# Designing a minibinder against an actinomycete YdhG-like protein

The binder covers a patch of strands and connecting loops on a YdhG-like domain-containing protein from Actinomycetes. Aromatic and other nonpolar side chains make up much of this surface, with arginines along one side.

Target sequence: MTLLELMRRVTGAEPRMFGTSIVGFGEYHYQYASGTEGDAPAAAFAPRKAASVVYLNDGITAHEELLGRLGPHRTGVGCLYLKDLDAVDLEVLEEIVRRSYATLTSDTYGRRAAEG

Starting 91-residue minibinder: DEEIKEALRKLVYLYLNAVKNGNVEAMPEMFPIIGKYGENPAVNEVLDIFMDIFEEEDEEKKKEKARELISILKKYGLDDVAEEVKKVFLQ

The binder meets the patch mainly through its second and third helices. On helix 2, Phe31 sits among the target's Phe18, Ile22, Ala40, Pro41, Ala44 and Tyr55, while Glu25, Pro28 and Glu29 lie along the target's Tyr30, Tyr32 and Thr36. Helix 3 and the loop after it present acidic side chains to the target's Arg48 and Arg74.

All structures here, and all verdicts on whether a change helps, hurts or preserves binding, are computed rather than measured. Each design is compared with its parent, the best design up to that point.

## E55D

Per the model, binding after E55D moves downward. In the parent, Glu55 on helix 3 forms a salt bridge with the target's Arg48, packs against its Tyr81 and makes a backbone hydrogen bond with its Arg74. Aspartate only grazes Arg74, and the binder's Met51 and Asp52 also lose hold of Arg48. The charge is the same but the side chain is one methylene shorter, which suggests that reach matters here. Glu55 stays.

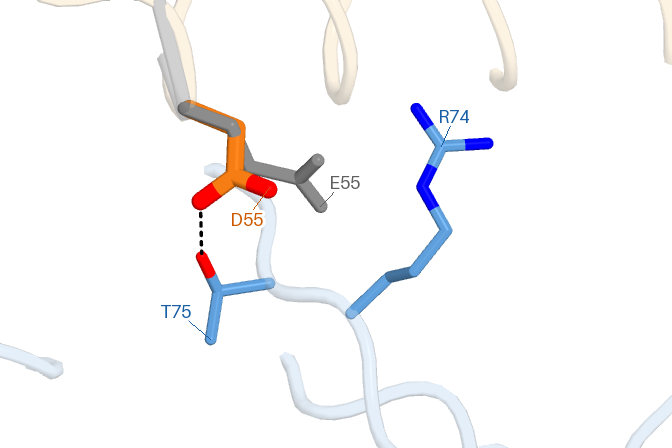
E55D near the target's Arg74 and Thr75, with the old binder laid onto the new pose, the old side chain gray, the new one orange and target residues blue. Each close-up shows one of several predicted models, with close polar atoms joined by dashes; the discussion ignores those that don't recur across predictions.

## E57A

What E57A is predicted to do to binding is leave it about as it is. Glu57, in the loop after helix 3, packs against the target's Arg74 and forms a salt bridge with it, whereas alanine keeps no consistent contact. The ion pair seems to be worth little, perhaps because water competes well for charges on a loop. The parent is kept.

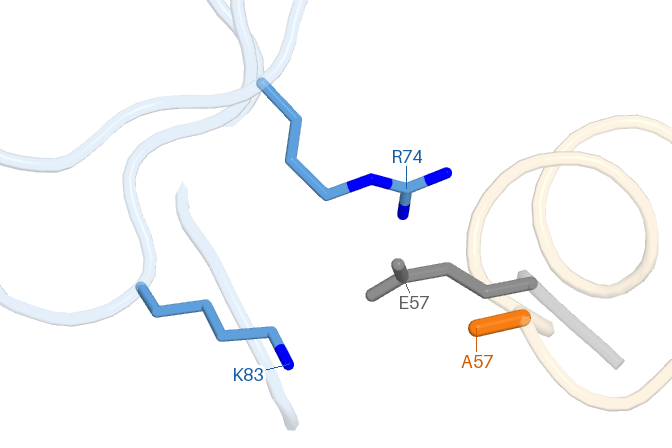
E57A with the target's Arg74 and Lys83.

## F54Y

With F54Y, modelled binding stays put. Phe54 on helix 3 rests against the target's Tyr81 and makes a backbone hydrogen bond with its Arg74. Tyrosine keeps the packing and loses the hydrogen bond, and its hydroxyl finds no new partner. The change is not carried forward.

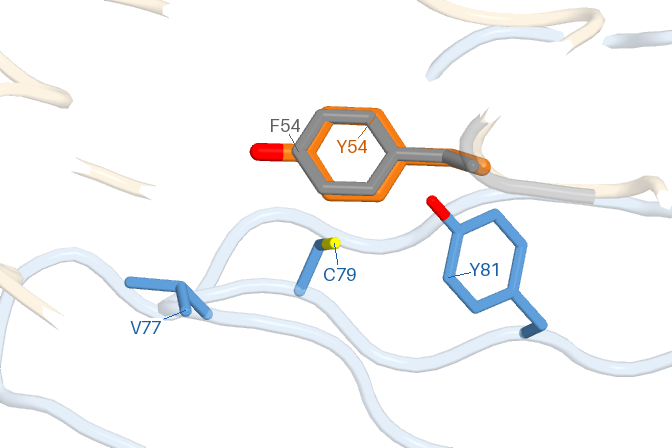
F54Y with the target's Val77, Cys79 and Tyr81.

## F54H

If we introduce F54H, the prediction is steady binding. Histidine preserves both the packing on the target's Tyr81 and the backbone hydrogen bond with Arg74. A smaller, more polar ring serves equally well, so the site appears not to depend on phenylalanine's full nonpolar surface. The parent stands.

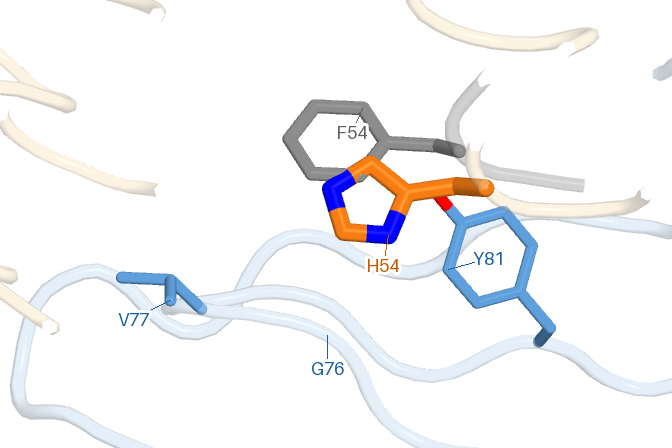
F54H with the target's Gly76, Val77 and Tyr81.

## F54P

After F54P, computed binding moves neither up nor down. Proline also touches the target's Tyr81 and retains the backbone hydrogen bond with Arg74, so an aromatic ring looks unnecessary. Proline usually disrupts helices, but may be tolerated because this position lies near the end of helix 3. It is not adopted.

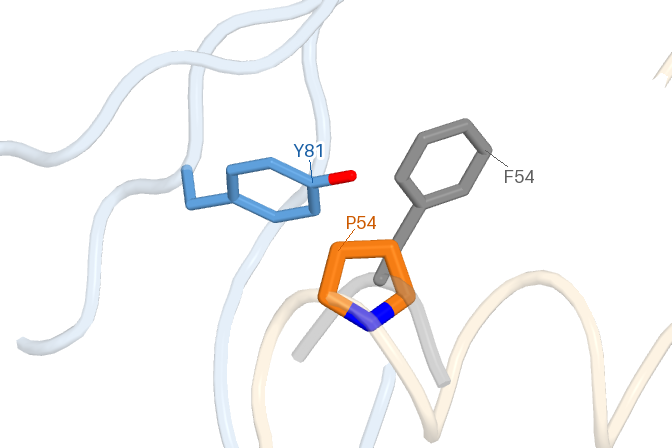
F54P beside the target's Tyr81.

## D52T

D52T leaves predicted binding essentially unchanged. On helix 3, Asp52's salt bridge with the target's Arg48 becomes a hydrogen bond from threonine. A neutral polar partner may suffice because the binder's Asp48 and Glu55 already offer that arginine negative charge. Asp52 remains.

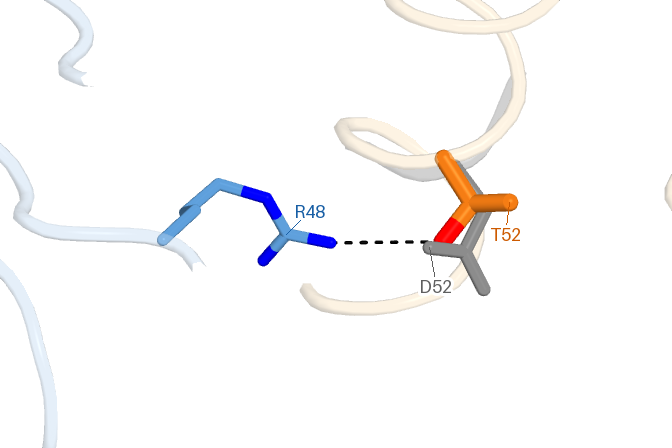
D52T beside the target's Arg48.

## E57R

What happens to modelled binding with E57R is that it goes down. Arginine loses glutamate's contacts with the target's Arg74, and the binder shifts. Binder Glu29 leaves the target's Tyr30, and binder Ile34 loses both its packing on Phe18 and its backbone hydrogen bond with Gly19. New contacts with the target's Ser34, Asn57 and Gly78 do not compensate. Since alanine gives up the same salt bridge harmlessly, the likely cause is repulsion from the target's Arg74 and Lys83. The change is dropped.

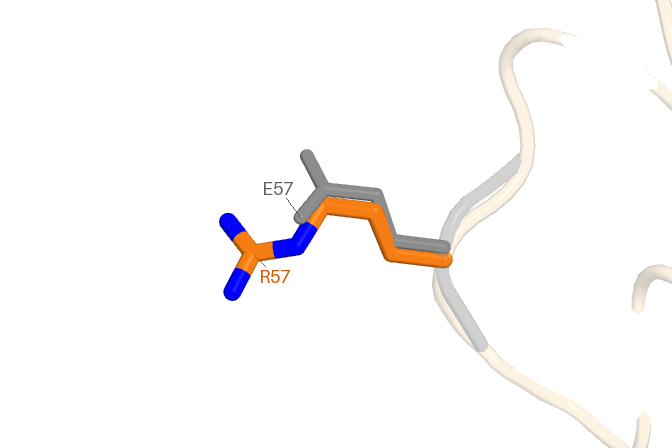
E57R with the old binder laid onto the new pose and no target residue close enough to be drawn.

## E55N

If we introduce E55N, we can expect looser binding. Asparagine packs against the target's Arg74 and hydrogen-bonds to the backbone of Thr75, but gives up Arg48 and Tyr81. The binder again shifts, with helix 2 losing contacts to the target's Phe18, Tyr30 and Ala40 while gaining hydrogen bonds to Thr20, Ser21 and Ser34. Both shorter replacements fare worse, charged or not, which points to glutamate's length as the means of spanning Arg48 and Tyr81. Glu55 is retained.

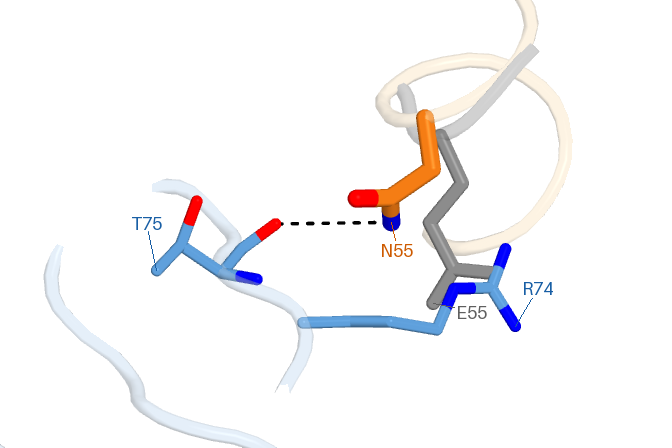
E55N near the target's Arg74 and Thr75, with the old binder laid onto the new pose.

## F54M

Per the model, binding after F54M moves upward. Methionine keeps the backbone hydrogen bond with the target's Arg74 but no longer packs on Tyr81, and binder Ile34 loses its backbone hydrogen bond with the target's Gly19. These losses do not explain a gain. A flexible side chain may let helix 3 settle more comfortably than any of the rings do, though that is conjecture. This design becomes the parent.

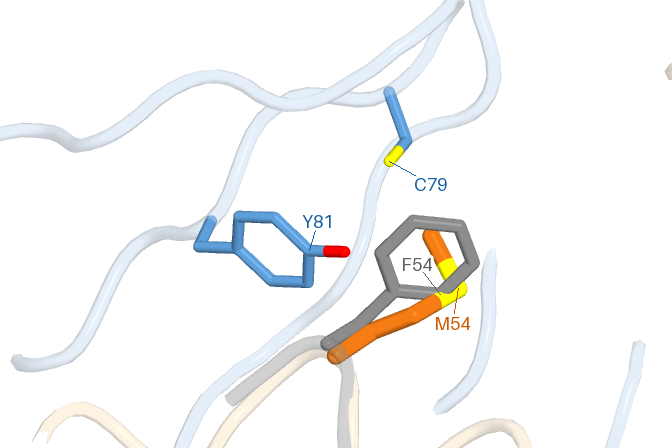
F54M with the target's Cys79 and Tyr81.

## P28T

What P28T does to predicted binding is strengthen it greatly. In the parent, Pro28 on helix 2 packs against the target's Tyr30 and Tyr32. Threonine instead hydrogen-bonds to Tyr32. Nearby, binder Val24 gains packing on the target's Gly59 and Gly78, while binder Phe31 lets go of the target's Ala44.

Threonine brings a hydroxyl suited to a tyrosine neighbor and restores the backbone NH that proline lacks. The gain could come from the new hydrogen bond, from a better seating of helix 2, or from both. The design carrying F54M + P28T is the new parent.

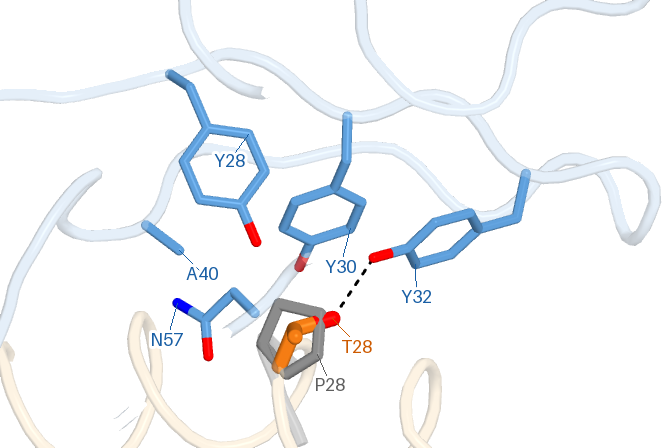
P28T with the target's Tyr28, Tyr30, Tyr32, Ala40 and Asn57.

## E29Q

With E29Q, computed binding stays put. Glutamine on helix 2 lies against the target's Tyr30 and Thr36 just as glutamate does, suggesting that shape counts for more than charge here. Binder Thr28 loses its hydrogen bond to the target's Tyr32 at no evident cost, so that bond alone is unlikely to account for the benefit of P28T. The parent is kept.

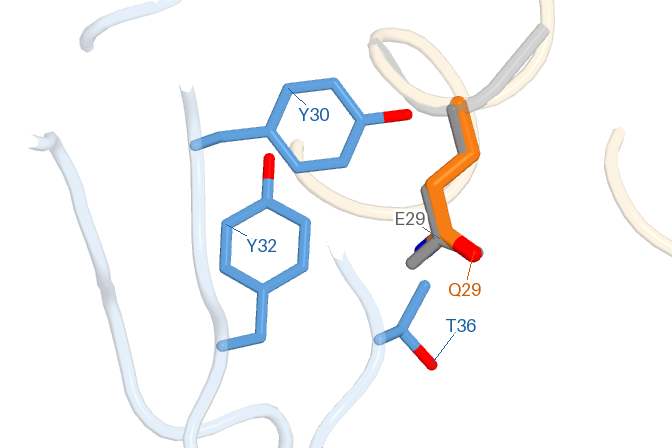
E29Q with the target's Tyr30, Tyr32 and Thr36.

## G22D

If we introduce G22D, the expected result is steady binding. This loop position before helix 2 only brushes the target's Val77, whether as glycine or aspartate, so the added carboxylate probably faces solvent. The hydrogen bond from binder Thr28 to the target's Tyr32 again disappears without a penalty. Gly22 stays.

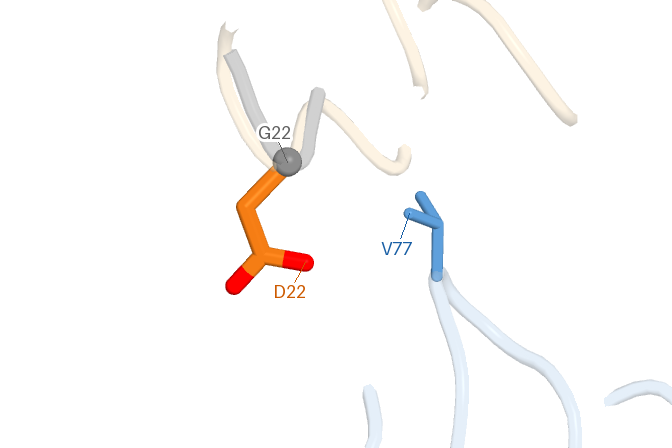
G22D beside the target's Val77.

## F31Y

Modelled binding after F31Y moves neither up nor down. The parent's Phe31 packs among the target's Phe18, Ile22, Ala40, Pro41 and Tyr55. Tyrosine holds on to Phe18, Ala40 and Pro41 but loses Ile22 and Tyr55. This largely nonpolar pocket seems to accept the hydroxyl without rewarding it, and Phe31 is retained.

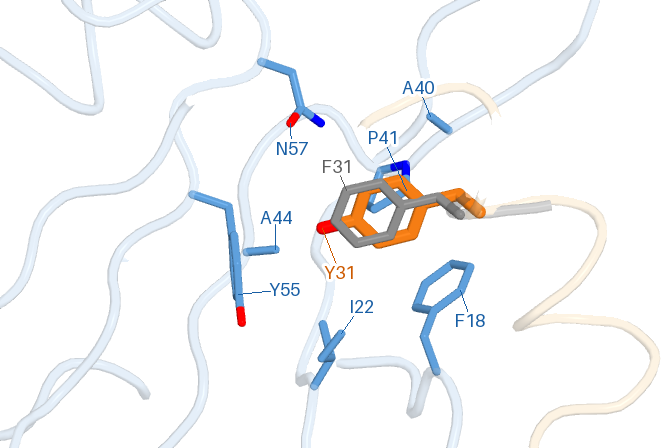
F31Y with the target's Phe18, Ile22, Ala40, Pro41, Ala44, Tyr55 and Asn57.

## F31M

F31M is predicted to weaken binding. Methionine keeps the contacts with the target's Phe18, Ile22, Ala40 and Pro41, losing only Tyr55. Tyrosine loses that contact too without harm, so the better explanation may be the missing ring: a flat, rigid aromatic probably fills this pocket better than a flexible chain. The change is dropped.

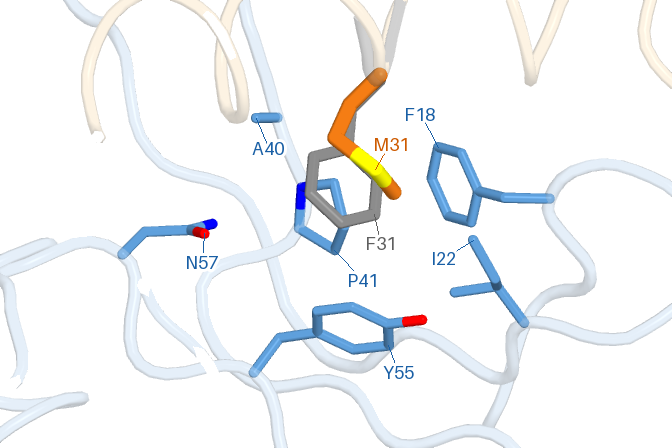
F31M with the target's Phe18, Ile22, Ala40, Pro41, Tyr55 and Asn57.

## N23D

What happens to predicted binding with N23D is that it holds level. In the loop before helix 2, asparagine and aspartate alike make only glancing contact with the target's Val77. The new charge forms no salt bridge, as fits a position on the fringe of the interface. The parent stands.

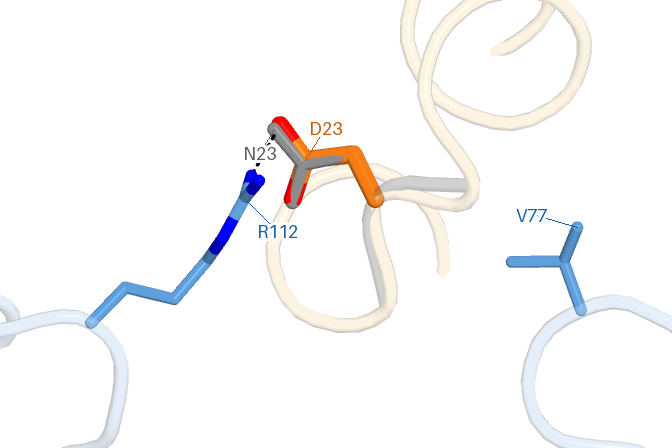
N23D with the target's Val77 and Arg112.

## P32K

If we introduce P32K, the model gives much looser binding. Pro32 on helix 2 packs against the target's Tyr30, whereas lysine loses that contact and merely skims the target's Glu37. Binder Val24 also loses the target's Gly78, and binder Met51 its Ile22. Proline's compact ring probably suits the tyrosine face and may shape the helix so that its neighbors sit well, roles that a long, charged chain would fill poorly. Pro32 stays.

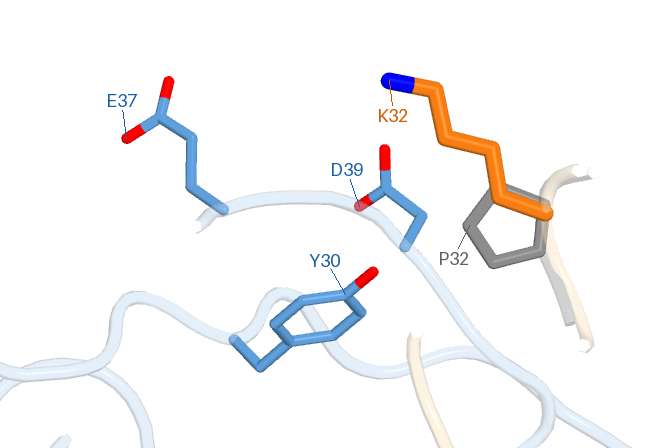
P32K with the target's Tyr30, Glu37 and Asp39.

## The final design: P28T + F54M

The best design carries P28T + F54M. Its interface is modelled with confidence, and it is predicted to bind far better than the starting design.

Final sequence: DEEIKEALRKLVYLYLNAVKNGNVEAMTEMFPIIGKYGENPAVNEVLDIFMDIMEEEDEEKKKEKARELISILKKYGLDDVAEEVKKVFLQ

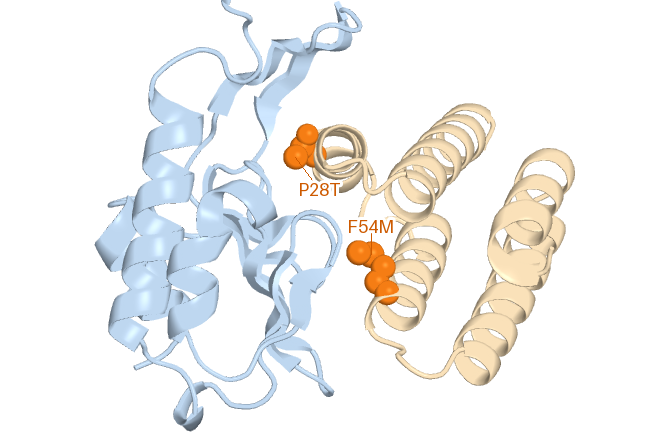
The whole final complex, with the target pale blue, the binder pale orange and the side chains changed from the start as orange spheres.

## What this target wants from a binder

On helix 2, the predictions favor an aromatic ring at binder position 31, in the pocket around the target's Phe18, Ala40 and Pro41, and proline at 32 against the target's Tyr30. They strongly prefer threonine to proline at 28, beside the target's Tyr32, although the hydrogen bond there appears dispensable. Binder Val24, Ile34 and Met51 supply further nonpolar packing, but their own importance is untested.

On helix 3, they favor glutamate at 55, long enough to reach the target's Arg48 and Tyr81, and methionine at 54 for reasons the contacts leave unclear. There is latitude elsewhere: the binder tolerates aspartate at 22 or 23, glutamine at 29, threonine at 52 and alanine at 57.

The predictions argue against shortening Glu55, exchanging the ring at 31 for methionine, placing a positive charge at 57 near the target's Arg74 and Lys83, and above all replacing Pro32 with lysine.